# A minibinder against the helical face of Rpo11

The surface covered by this binder is a helical face of Rpo11, a subunit of DNA-directed RNA polymerase from Methanosarcinales. The binder is a 91-residue miniprotein. All structures and binding effects described here were computed, and however plausible, none was measured.

Target sequence: MRVVILEKADNLVKLRMEGESHTLLNLLTDILLSDERVDIACYDFKFPTVSDPILTIRTYEDDPIEVLKDAAKKASLLCDEFIDKFSSKLK

Starting binder: SDFKKKLKELIKKNDKDIKKVVKAFIDAARDFAKDDELFSDEFHDRLIKIAEEGESKKEIAKKLKEAAKELQGNPVLYAIFITFAEALLEV

The site comprised two helical stretches of the target, T23 to D30 and L78 to L90, where nonpolar side chains such as L27, F82, I83 and F86 were flanked by charged ones. The binder met it with helices 1, 2 and 5. Every change below was made in the binder, and each mutant was built on and compared with the best design so far.

## L10F+V76E+I80R

The predicted verdict on L10F+V76E+I80R was strongly destabilizing for binding. Originally, binder L10 in helix 1 lay against target I83, F86, S87 and L90, while in helix 5, V76 met target L27 and L78, and I80 met target F82. The mutant yielded no reliable bound structure. Placing charges against nonpolar surface was a plausible cause, but the changes could not be separated.

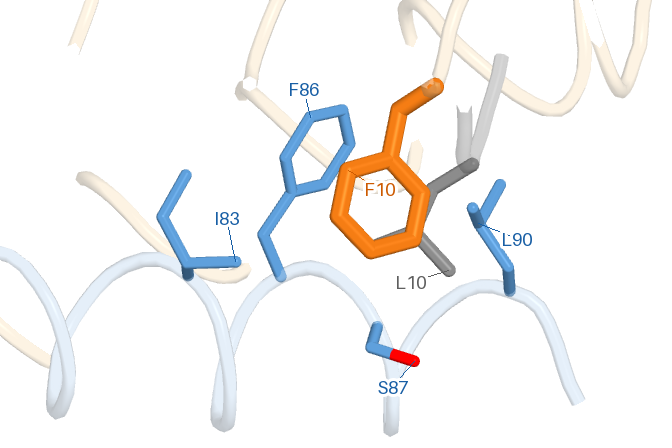
Binder L10F beside target I83, F86, S87 and L90, with the old side chain gray, the new one orange and target residues blue. Dashes in these pictures mark polar contacts in a single prediction; some don't hold up in repeat predictions, and the text doesn't count them.

## F25R+D27Q+P75Q

F25R+D27Q+P75Q was likely a major setback. In helix 2, binder F25 had rested on target F82 and F86, and D27 on target K89; P75 in helix 5 had touched target D30. The mutant could not be placed on the target with confidence. Since other changes at 27 and 75 proved tolerable alone, suspicion fell on the arginine, a poor partner for aromatic rings in a tightly packed site.

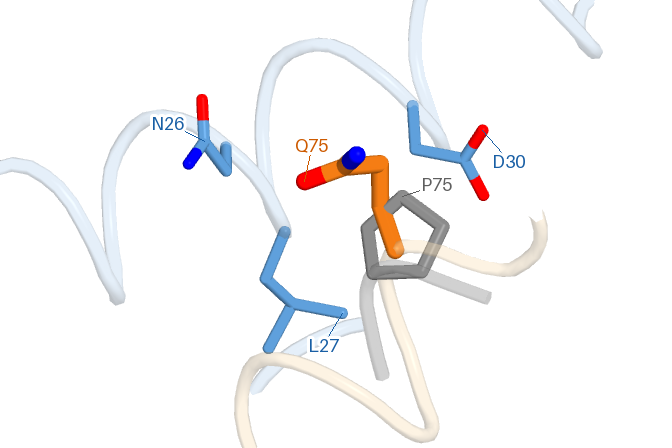
Binder P75Q with target N26, L27 and D30.

## L10V+A29L+F84Y

In the L10V+A29L+F84Y mutant, predicted recognition of the target was poorer. The shorter valine at binder position 10 kept target F86 but lost I83, S87 and L90. Binder L29 in helix 2 reached target F82, which alanine had only grazed, and Y84 in helix 5 retained the contact with target F86. The lost reach at 10 may have outweighed the added packing.

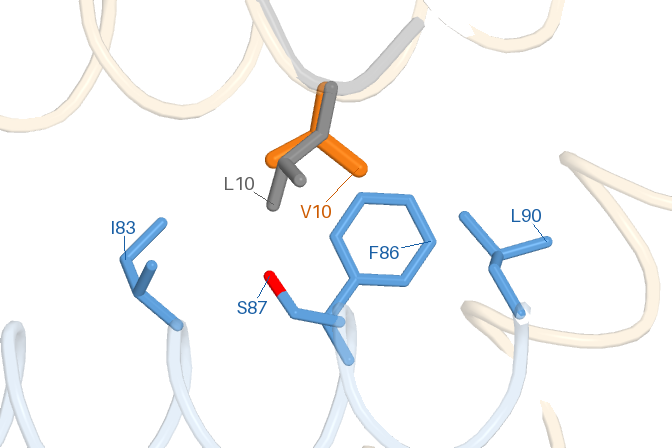
Binder L10V with target I83, F86, S87 and L90.

## D27M

D27M was computed to be neutral for binding. Methionine lay against target K89, as aspartate had, suggesting that this binder position did not need a negative charge.

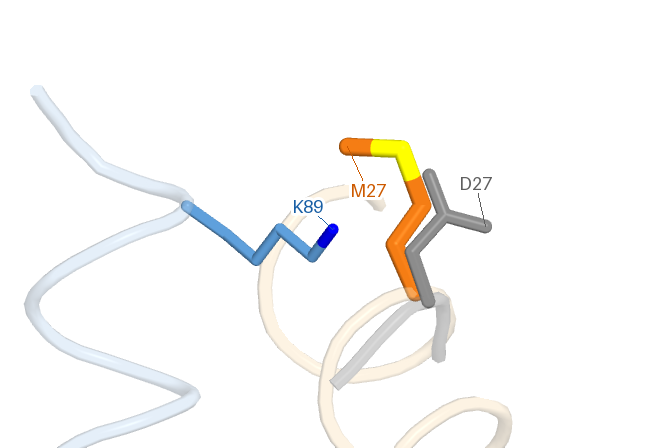
Binder D27M with target K89.

## V21Y+P75D+T83L

V21Y+P75D+T83L was probably a step backward for binding. Binder V21 in helix 2 had nestled against target F86, whereas tyrosine only brushed F86 and L90. Binder D75 brought a like charge close to target D30. Binder position 83 in helix 5 exchanged a faint touch on target T23 for packing on L24. Repulsion and looser packing were both credible causes.

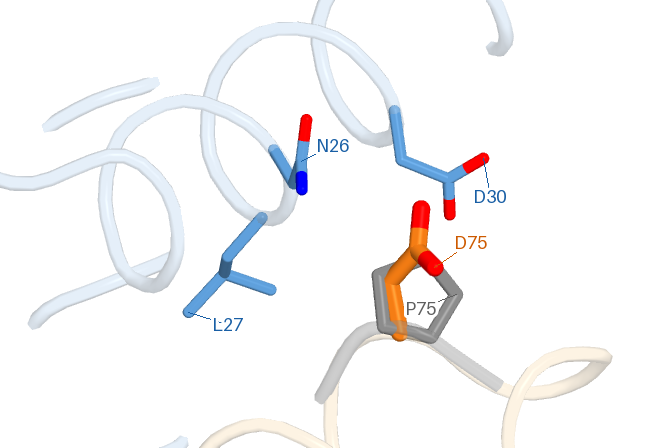
Binder P75D with target N26, L27 and D30.

## D27W

With D27W, modelled recognition was intact. The binder's tryptophan found only the same partner, target K89, so its large ring apparently had little to gain there.

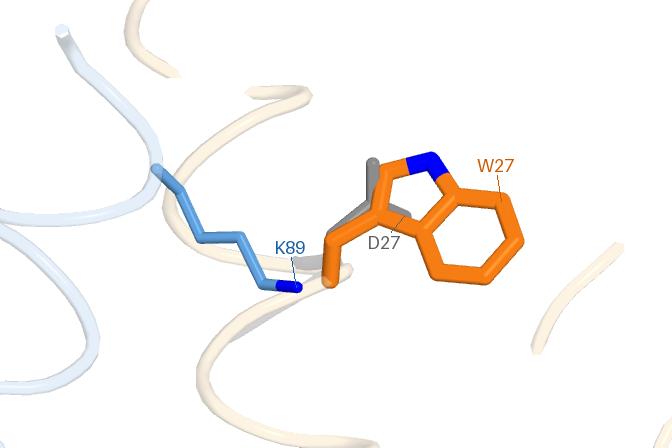
Binder D27W with target K89.

## P75K

The predicted effect of P75K was neutral. Binder K75 remained against target D30, but no salt bridge appeared. An opposite charge nearby was evidently not enough to help.

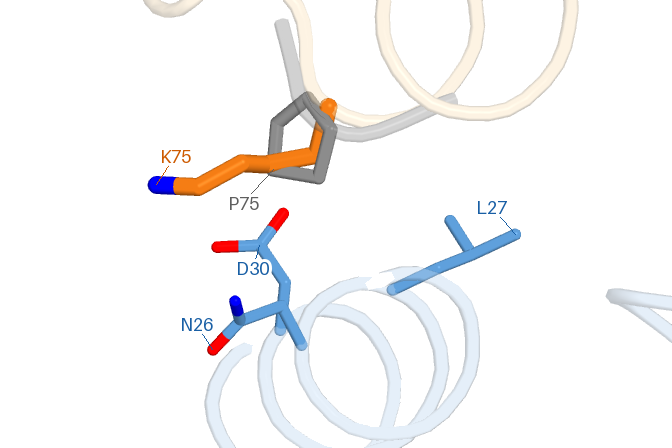
Binder P75K with target N26, L27 and D30.

## L7I+A24E+L38D

L7I+A24E+L38D was likely a wash. In helix 1, binder I7 preserved leucine's contacts with target F82, I83 and F86. In helix 2, E24 kept target K89 and L90 but gave up F86, without forming a salt bridge. Binder loop position 38 had no lasting target contact before or after.

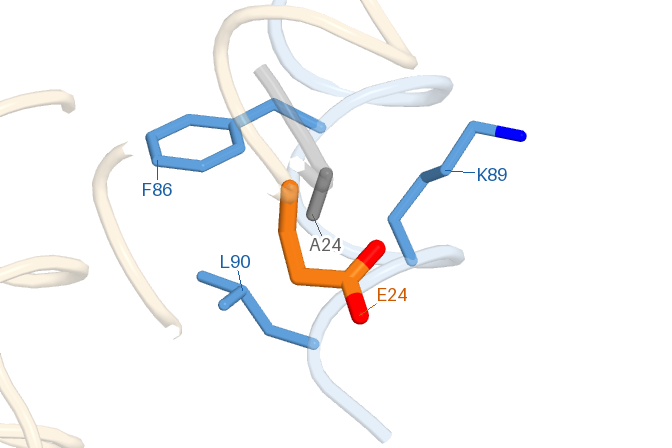
Binder A24E with target F86, K89 and L90.

## F3L

In the F3L mutant, recognition was predicted to hold. Leucine in binder helix 1 kept target C79 and I83 while losing F82, so the ring's extra reach seemed dispensable.

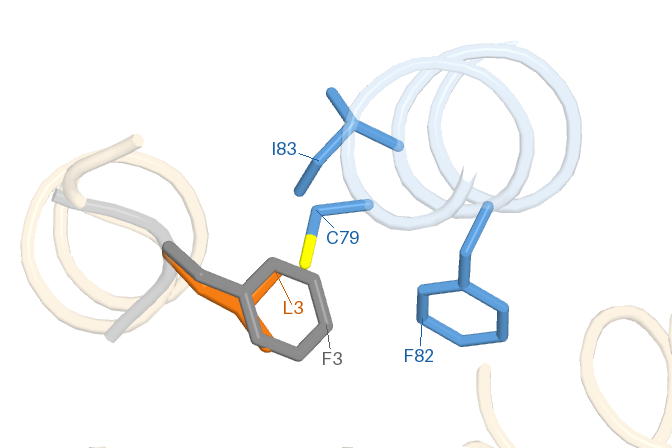
Binder F3L with target C79, F82 and I83.

## A24F

A24F came out neutral for predicted binding. Like glutamate, the binder's phenylalanine touched target K89 and L90 but lost alanine's contact with F86. Larger side chains here probably pointed toward the rim, where either chemistry was acceptable.

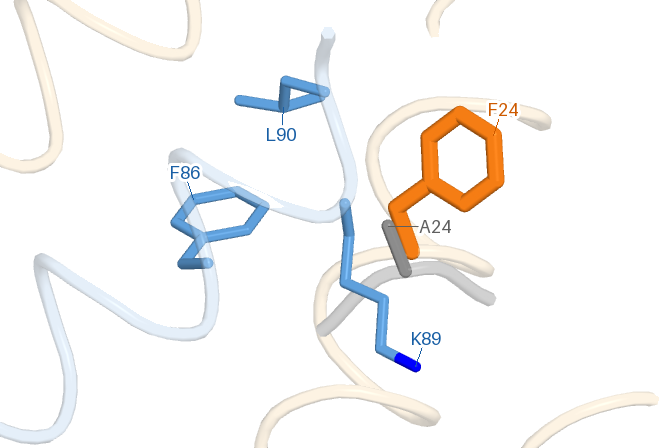
Binder A24F with target F86, K89 and L90.

## A79F

A79F was likely an improvement, and became the best design so far. Binder A79 in helix 5 had scarcely reached target T23. Phenylalanine packed against target T23, L24, L27 and C79, bridging both stretches of the site. Because this change was made alone, the gain belonged to it, presumably through burial of nonpolar surface that alanine had left uncovered.

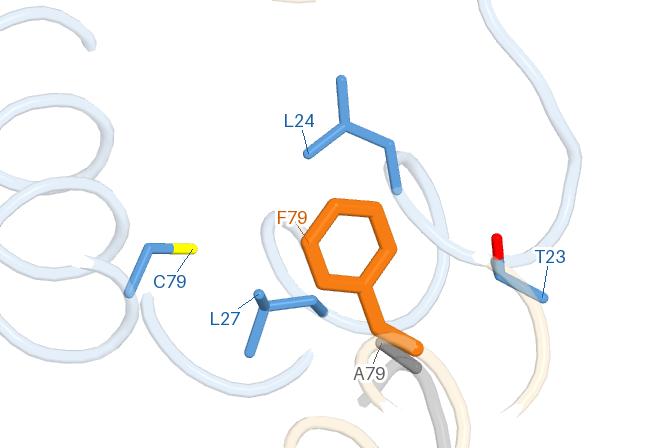
Binder A79F with target T23, L24, L27 and C79.

## L10F+V76I+T83I

On the A79F background, L10F+V76I+T83I gave poorer modelled recognition. Binder F10 and I76 kept their predecessors' partners, and binder position 83 had no persistent contact either way. Elsewhere, binder P75 gained target L27 while V21 lost target F86. The added bulk may have shifted the fit, but the contacts offered no clear explanation.

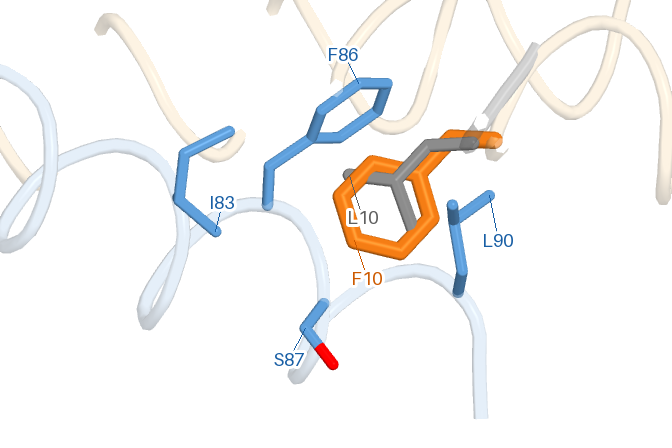
Binder L10F with target I83, F86, S87 and L90.

## A29Y+V76K+F84I

A29Y+V76K+F84I was predicted to be strongly destabilizing for binding. Binder Y29 pressed on target F82, K76 kept target L78 but lost L27, and I84 switched from target F86 to F82. Binder L7, P75 and I80 gained target F82, N26 and C79 respectively, while binder V21 lost target F86 and F32 lost target K85. Thinner coverage of F86 and a charge beside the target's leucines could both have contributed.

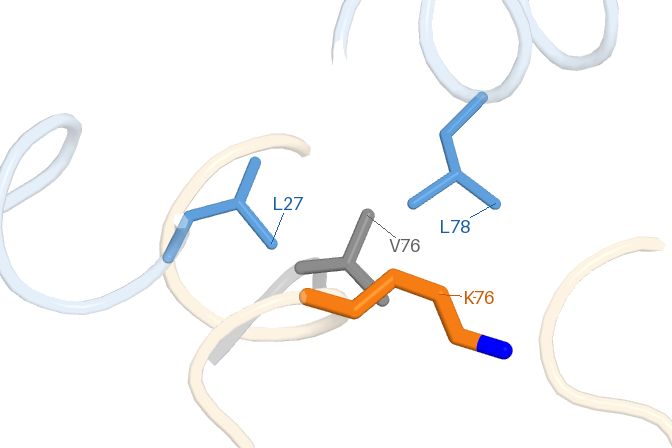
Binder V76K with target L27 and L78.

## A28V+V76L+F79E

A28V+V76L+F79E was likely a severe setback. Binder E79 touched only target H22 and T23, abandoning L24, L27 and C79, and binder L76 lost target L78. In helix 2, V28 added target K89 to alanine's contacts with F82, K85 and F86, but the salt bridge from binder D31 to K89 disappeared. Binder A24 and F32 also lost target K89 and L78 respectively, although binder K20 gained target L90 and A29 gained F82. Given the earlier A79F result, losing the ring probably explained part of the decline.

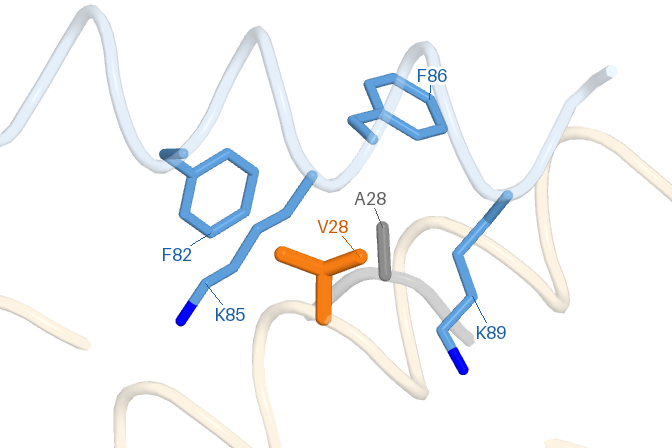
Binder A28V with target F82, K85, F86 and K89.

## V76A+Y78N+T83N

In the V76A+Y78N+T83N mutant, predicted recognition was better, and these helix 5 changes joined A79F in the best design so far. Binder A76 only skimmed target L27 and L78, and N78 largely withdrew from target T23, where tyrosine had packed. Binder N83 just reached T23, and binder L7 regained target F82. The contacts did not readily explain the gain. Smaller neighbors may have let binder F79 settle better, but no change was tested alone.

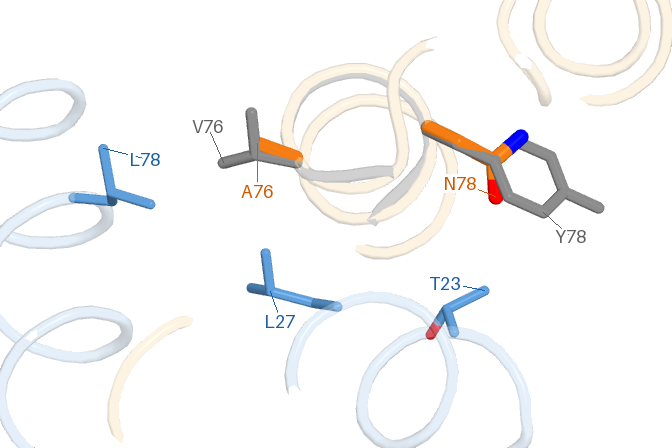
Binder V76A and Y78N with target T23, L27 and L78.

## F25T+A28Q+D31K

F25T+A28Q+D31K, all in helix 2, was computed to weaken binding sharply. Binder T25 still touched target F82 and F86, though with a smaller, more polar side chain, and Q28 extended to target K89. Binder K31 replaced the salt bridge to K89 with a close like charge. Binder L7, L10 and D27 lost target F82, L90 and K89 respectively. Repulsion and poorer cover for the aromatic rings probably acted together.

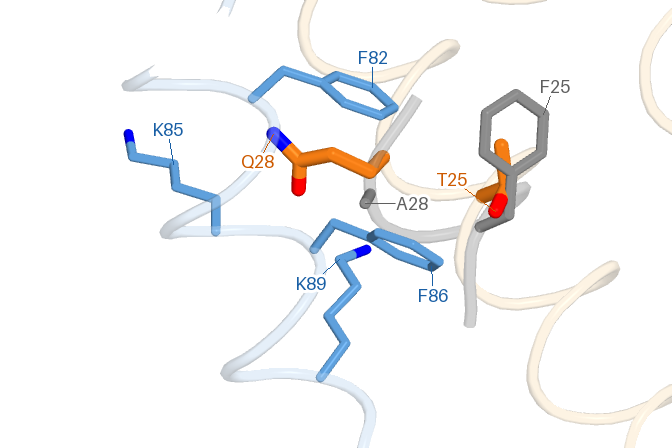
Binder A28Q and F25T with target F82, K85, F86 and K89.

## The final design

The best design overall was V76A+Y78N+A79F+T83N. Its interface was modelled with confidence, and it was predicted to bind far better than the starting design.

Final binder: SDFKKKLKELIKKNDKDIKKVVKAFIDAARDFAKDDELFSDEFHDRLIKIAEEGESKKEIAKKLKEAAKELQGNPALNFIFINFAEALLEV

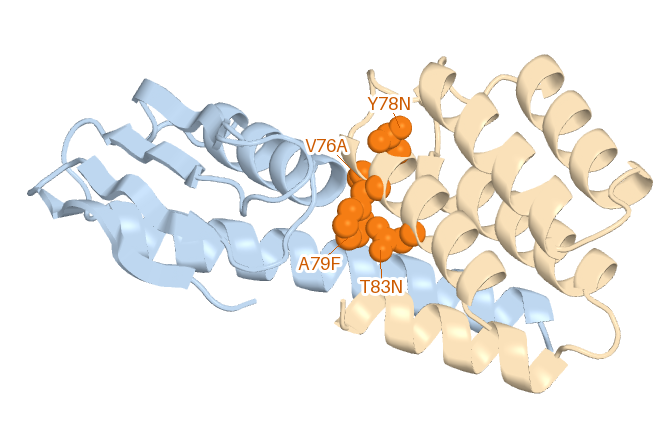
The final complex, with the target pale blue, the binder pale orange and side chains that differ from the start as orange spheres.

## What this target wants

The predictions favored nonpolar cover over target F82, I83 and F86, supplied by binder L7, L10, V21, F25, A28, F32, I80 and F84. The clearest single gain came from phenylalanine at binder position 79, against target T23, L24, L27 and C79. Around it, alanine at 76 and asparagines at 78 and 83 were favored as a group. Salt bridges from binder K6 to target D80 and from binder D31 to target K89 persisted at the edges, while binder positions 3, 24, 27 and 75 tolerated substitution without gain.

The predictions argued against charges at binder positions 25, 76, 79 and 80, larger residues at 28 or 76, replacing binder L10, and like charges beside target D30 or K89. These cautions all came from combined changes, so they identified risks without establishing individual causes.